A binder for this lipocalin/cytosolic fatty-acid binding domain-containing protein from Neoptera faced a problem of mixed chemistry. The site combined nonpolar side chains, on helices and neighbouring loops, with charged residues and polar backbone groups. Covering the former is generally favourable, whereas burying the latter carries a cost unless new partners replace the displaced water.

The target sequence was: MASLDKYLNIKYKLKSSDQFEEYMKFVGVGMLQRKAASAVSPVAVLTKDGDTYTFAMTTPFRDMVFSFKFDEEFVEERPDGVKVKTVITMDGDTMIQTQTDDSGKRSIHVRTFTPELLTVVSTADGWDGKCVRTYEVVKD

The starting design, a 74-residue minibinder, was: SKEEYEKLKKKLKKIFREFLKEARAARGEEVEEDEEKIKLTKEDRKAILDNATKKFVFGLEEDVILELMKEIEQ

Co-folded model of the target and the binder:
């Protein structure tokens, strides 16, 4: 069973990004939204109700929420409109989101939690970069 | 916070103006601002909405886009 319960209800605020605009361009996000997304610093929170986890990201303009059960496949829609099969797995302090399109190409988001930081590493088949976004715990 | 929201909104308006410059240039149009006043054409509105309406976890919702469009037309 999941061992990420010790990180529930902790607020993590985005502090730095590396190759985020490059990643967004590769996955088909238009220039206006890439620049807008680069201008916000979301606050991320993981919560749980029963076996269902919810990962929520909040900005001054919007809340984005996805709910899932570990190791259960579900369908997501990417920013470019492509539907992907997604499985989220747990490996210790790490939450691994694997998205696979109909051709078998994958995008992988690895979220590593500590009491101080949330680090998200995003990669995609066909892209030679590595997007790293680092969140810090909010003390308020 | 209200201060954080206003600071972000100011930054987003600047981003919208830069996007419009590029979109108008791509259509072969003049792109100069006159003292931060911008008159949005039908083509400008379509360009903004086409480029910004896809759901994206870090992107803007449509109502925020429409609000920003109104504010830059001041």
């Amino acid at each position: 069973m999941a061992s990420l319960d010790k990180y529930l209800n902790i607020k993590y605020k985005l502090k730095s990004s590396d190759q985020f605009e490059e990643y967004m361009k590769f996955v088909g996000v238009g220039m206006l939204q890439r620049k807008a997304a680069s201008a916000v610093s979301p606050v991320a929170v993981l919560t749980k109700d029963g076996d269902t986890y919810t990962f929520a990201m909040t900005t001054p303009f919007r809340d984005m929420v996805f709910s899932f059960k570990f190791d259960e496949e579900f369908v997501e829609e990417r920013p470019d409109g492509v539907k992907v099969k997604t499985v989220i797995t747990m490996d210790g302090d790490t939450m691994i989101q694997t998205q696979t399109d109909d051709s078998g190409k994958r995008s992988i988001h690895v979220r590593t939690f500590t009491p101080e930081l949330l680090t998200v590493v995003s990669t995609a088949d066909g892209w030679d970069g590595k997007c790293v976004r680092t969140y810090e715990v909010v003390k308020d | 916070s209200k201060e954080e929201y206003e600071k972000l909104k100011k930054k987003l308006k600047k981003i919208f103006r830069e996007f419009l410059k590029e979109a108008r240039a791509a259509r072969g149009e003049e792109v100069e601002e006159d003292e931060e006043k911008i008159k949005l054409t039908k083509e400008d509105r379509k360009a903004i909405l086409d480029n910004a309406t896809k759901k994206f976890v870090f992107g803007l919702e449509e109502d925020v886009i429409l609000e920003l469009m109104k504010e830059i037309e001041q």

All structures and effects on binding described here were predicted by computation, and none was measured. The binder met the target through three helices and the loop between the second and third. Each round made one swap in the template, meaning the best design up to that point, and was judged against it.

## Round 1: position 9

Swapping K to E at position 9 was predicted to be strongly deleterious. The lysine, in the first helix, had only grazed target F61, yet the variant could not be placed reliably on the target. So slight a contact did not explain the cost of this charge reversal.

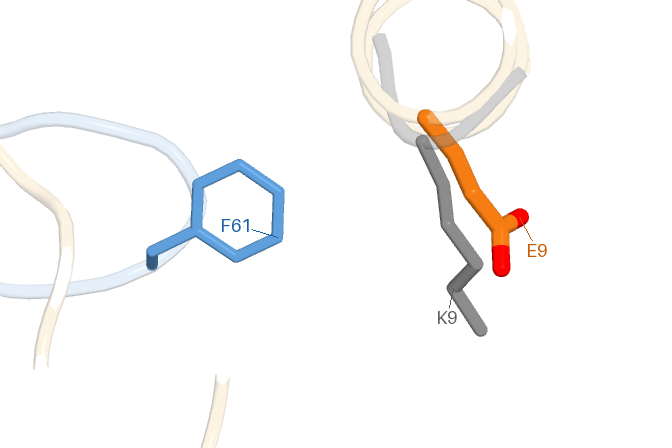
K to E at position 9 near target F61, with the old side chain gray, the new one orange and the target blue. The close-ups each come from a single predicted structure, whose polar contacts are dashed; the text goes by what most predictions agree on, which may be fewer bonds.

## Round 2: position 51

With N to D at position 51, the modelled interaction got stronger. Both residues, in the second helix, lay against target G30 and L32 and hydrogen-bonded to the backbone of M31 and L32, but aspartate also nestled against M31. A carboxylate plausibly suited the free backbone NH groups at the start of this target helix better than a neutral amide did. The swap entered the template.

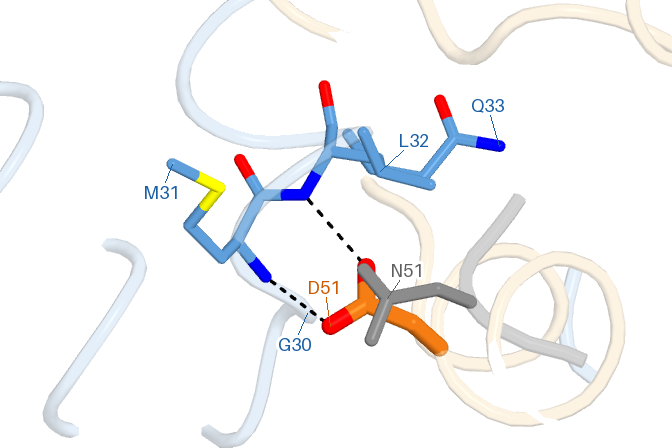
N to D at position 51, with target G30, M31, L32 and Q33.

## Round 3: position 59

Changing G to I at position 59 was expected to enhance affinity greatly. The loop glycine had scarcely reached target Q33 and R62, whereas isoleucine settled against A37, F61 and M64 and made a backbone hydrogen bond to Q33. Filling this nonpolar space probably accounted for the gain, although neighbouring contacts also shifted. This variant became the template.

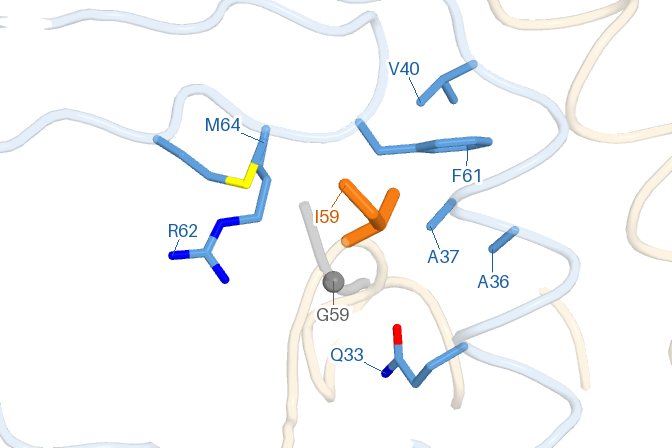
G to I at position 59, with target residues including Q33, A37, F61 and M64.

## Round 4: position 55

The swap of K to R at position 55 was predicted to be neutral and was not retained. Arginine added a contact with target G28 but, like lysine, held a positive charge on the loop close to target R78.

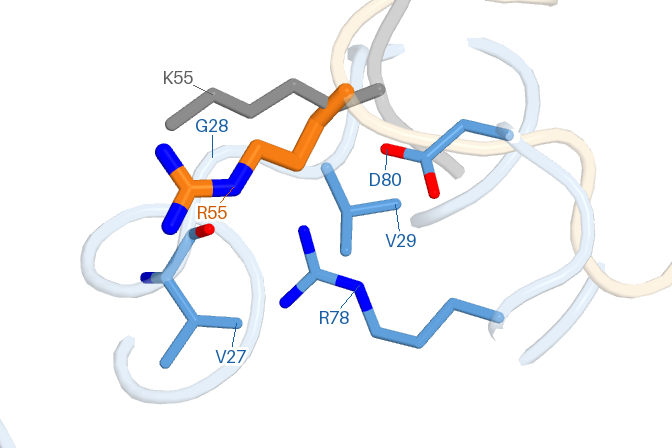
K to R at position 55, near target G28, R78 and D80.

## Round 5: position 55

Exchanging K to N at position 55 left the modelled interaction about as strong, so the template stood. Asparagine removed the like charge near target R78 but hardly engaged the surface, and binder K11 and F56 lost contact with target A39 and G28, respectively. Any relief of repulsion was apparently small or offset.

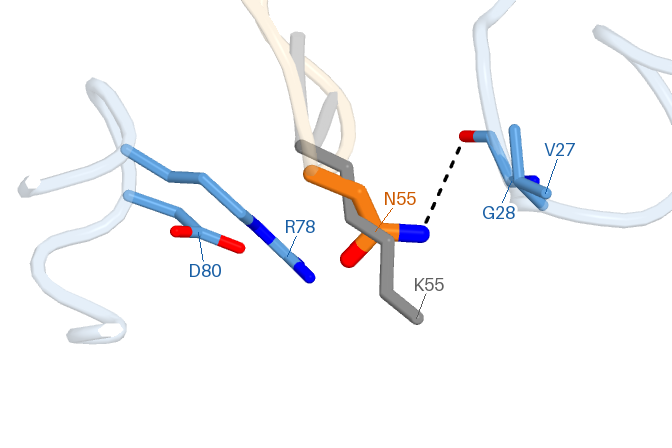
K to N at position 55, near target G28, R78 and D80.

## Round 6: position 60

A swap of L to T at position 60 was expected to hurt considerably. This loop leucine had rested on target A36 and F61. Threonine kept the F61 contact and the backbone hydrogen bond to target Q33, and added a side-chain bond to Q33, but lost A36. The polar gain seemed poor compensation for reduced nonpolar coverage, and leucine stayed.

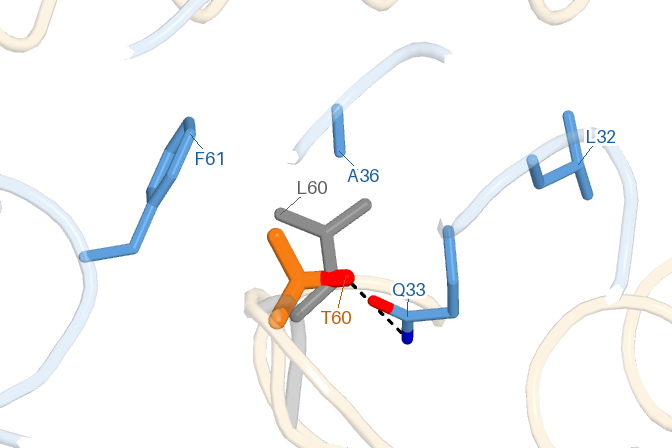
L to T at position 60, with target L32, Q33, A36 and F61.

## Round 7: position 61

Predicted affinity was essentially unchanged by E to S at position 61, which was not adopted. The loop glutamate had lain along target R62, while the shorter serine only brushed it, suggesting that this contact contributed little.

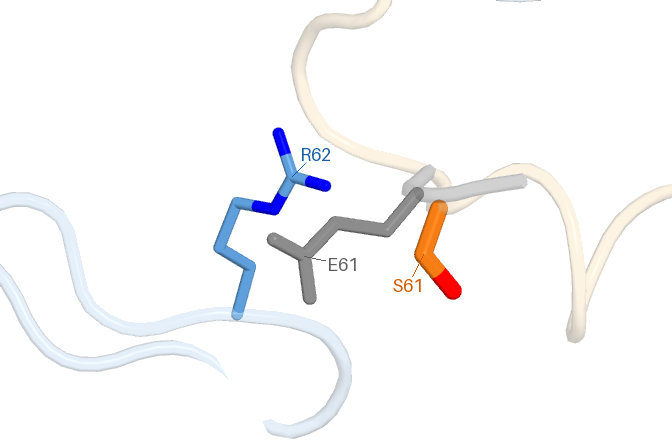
E to S at position 61, beside target R62.

## Round 8: position 58

Changing F to L at position 58 was predicted to be neutral. From the loop, phenylalanine had contacted target M24, Q33, A37 and M64. Leucine leaned on target V29 instead, kept the backbone hydrogen bond to R62 and added one to Q33, perhaps making up for the missing ring. The template was unchanged.

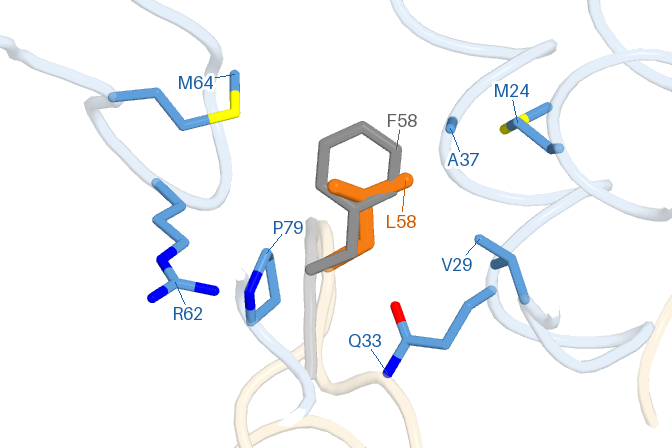
F to L at position 58, among target M24, V29, Q33, A37, R62 and M64.

## Round 9: position 51

On reverting D to N at position 51, the modelled interaction got much weaker. Aspartate had bonded to the backbone of target M31 and L32, whereas the asparagine variant had no dependable binding arrangement. This supported a preference for the charge, which was kept, although the size of the loss was unexplained, since asparagine had made those bonds in the starting design.

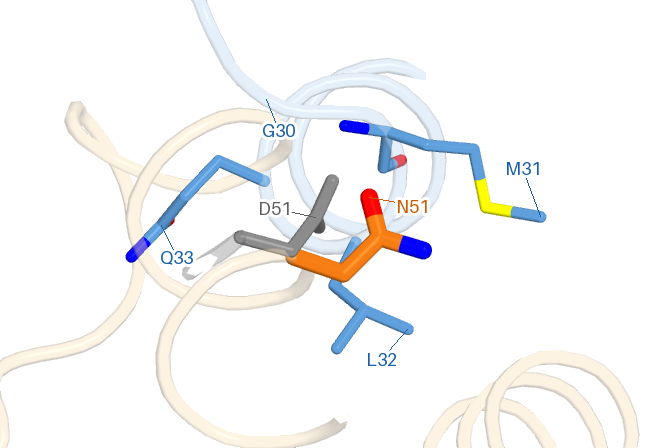
D to N at position 51, with the variant laid onto the earlier design's pose beside target G30 to Q33.

## Round 10: position 58

The swap of F to W at position 58 was expected neither to help nor to hurt. The larger ring kept target M24, A37 and M64, gave up Q33, and reached F20, V29 and P79. Broader coverage brought no evident advantage, so phenylalanine remained.

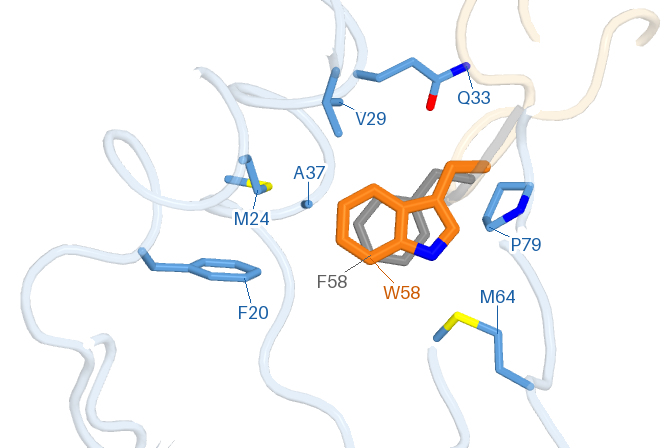
F to W at position 58, among target F20, M24, V29, A37, M64 and P79.

## Round 11: position 60

Exchanging L to F at position 60 was expected to reduce affinity sharply, and the swap was discarded. Phenylalanine lay against target Q33 and A36 and preserved the backbone hydrogen bond, but lost leucine's contact with target F61. The rigid ring probably fitted poorly between A36 and F61.

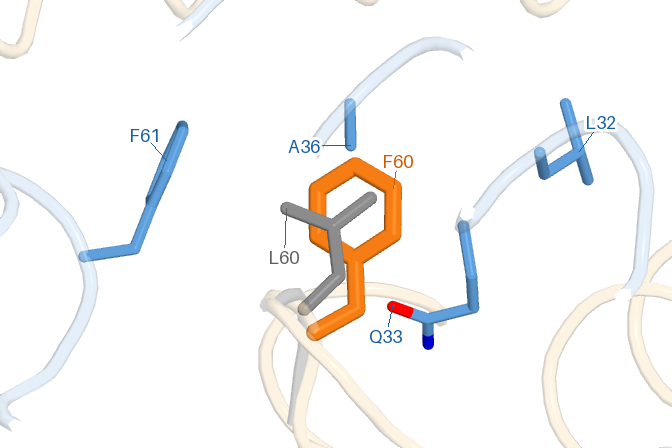
L to F at position 60, with target L32, Q33, A36 and F61.

## Round 12: position 61

The predicted effect of E to Q at position 61 was neutral. Glutamine lay against target R62 as glutamate had, again suggesting that the negative charge was dispensable. The template kept glutamate.

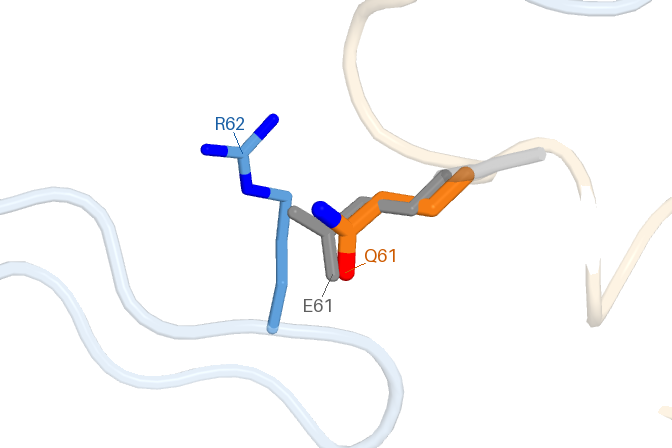
E to Q at position 61, beside target R62.

## Round 13: position 55

Swapping K to L at position 55 was predicted to be deleterious. Leucine removed the like charge near target R78, contacted G28 and R78, and formed a backbone hydrogen bond to the latter. Binder F56 lost target G28, but that had also happened with the neutral asparagine swap, so the contacts left the decline unexplained. Lysine was retained.

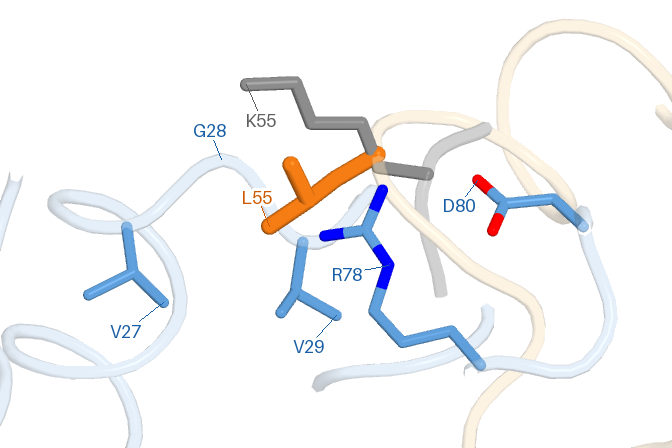
K to L at position 55, near target G28, R78 and D80.

## Round 14: position 56

The change of F to G at position 56 was predicted to be beneficial. Phenylalanine had covered target V27, G28, V29 and R78, while glycine merely skimmed Q33, P79, D80 and G81. Binder F58, however, gained contact with target P79. Glycine's small size and backbone freedom may have let the loop settle more comfortably, and the swap was carried forward.

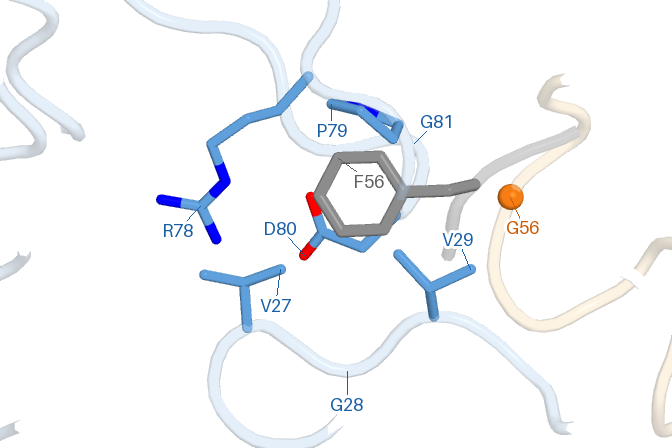
F to G at position 56, with target V27 to V29 and R78 to G81.

## Round 15: position 51

With D to I at position 51, the modelled interaction became far weaker. Isoleucine, whose side chain cannot accept hydrogen bonds, lost the links to the backbone of target M31 and L32 and found no lasting contact of its own. Binder I48 also parted from target L32. Aspartate remained in the template.

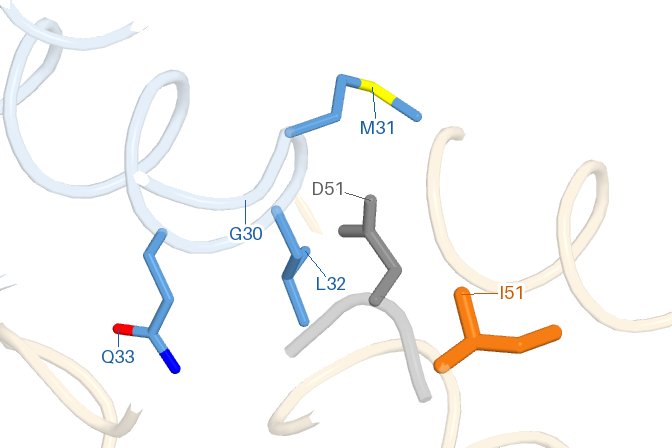
D to I at position 51, with target G30, M31, L32 and Q33.

## Round 16: position 60

Swapping L to V at position 60 was expected to hurt, and leucine was kept. Valine held target F61 and the backbone bond to Q33 but, like threonine, lost A36, while binder V64 lost F61. The shorter side chain apparently lacked the necessary reach.

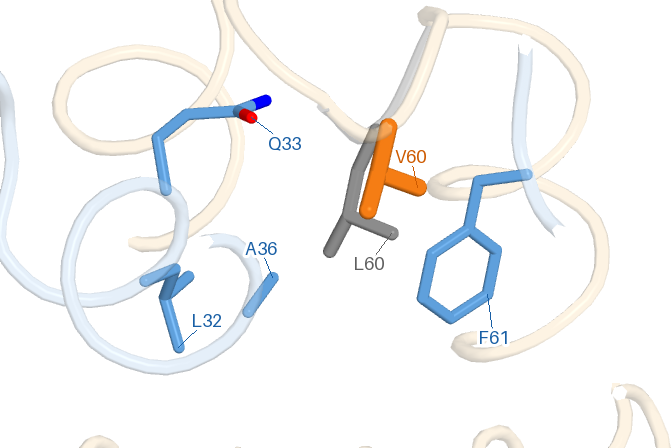
L to V at position 60, with target L32, Q33, A36 and F61.

## Round 17: position 8

The swap of L to K at position 8 was predicted to be highly deleterious and was rejected. In the first helix, leucine had covered target A39, P60 and F61. Lysine still touched F61 and hydrogen-bonded to the P60 backbone, but binder Y5 lost both of these residues and binder L12 lost target A36. A charge in this nonpolar patch probably unsettled the helix's fit.

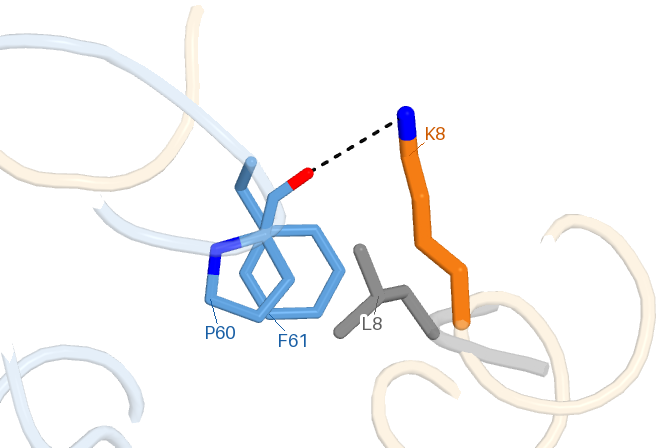
L to K at position 8, with the old binder laid onto the new pose beside target P60 and F61.

## The resulting design

The best design combined N to D at position 51, G to I at position 59 and F to G at position 56, and its modelled interaction was far stronger than that of the start.

Its sequence was: SKEEYEKLKKKLKKIFREFLKEARAARGEEVEEDEEKIKLTKEDRKAILDDATKKGVFILEEDVILELMKEIEQ

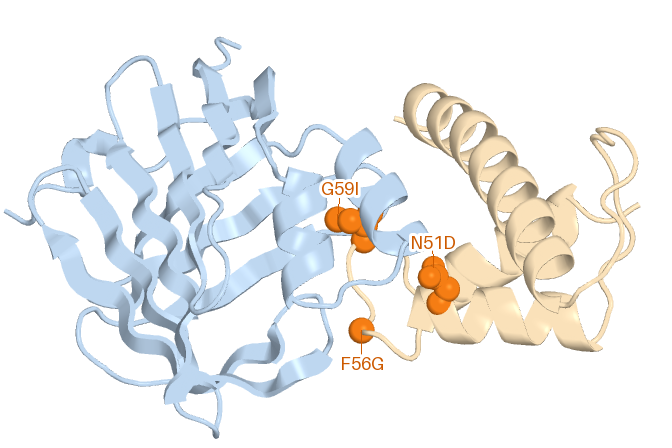
The final complex, with the target pale blue, the binder pale orange and side chains differing from the start as orange spheres.

Overall, the predictions favored nonpolar coverage around target A36 and F61, supplied by binder L8, I59 and L60, together with aspartate at position 51 facing the backbone of target M31 and L32. The binder's backbone at positions 58 to 60 hydrogen-bonded to target Q33, and glycine was preferred to phenylalanine at position 56. Position 58 tolerated nonpolar side chains of different sizes, while positions 55 and 61 accepted the polar alternatives tried. The predictions argued against lysine at position 8, glutamate at 9, leucine at 55, loss of the carboxylate at 51, and shorter or aromatic replacements for the leucine at 60.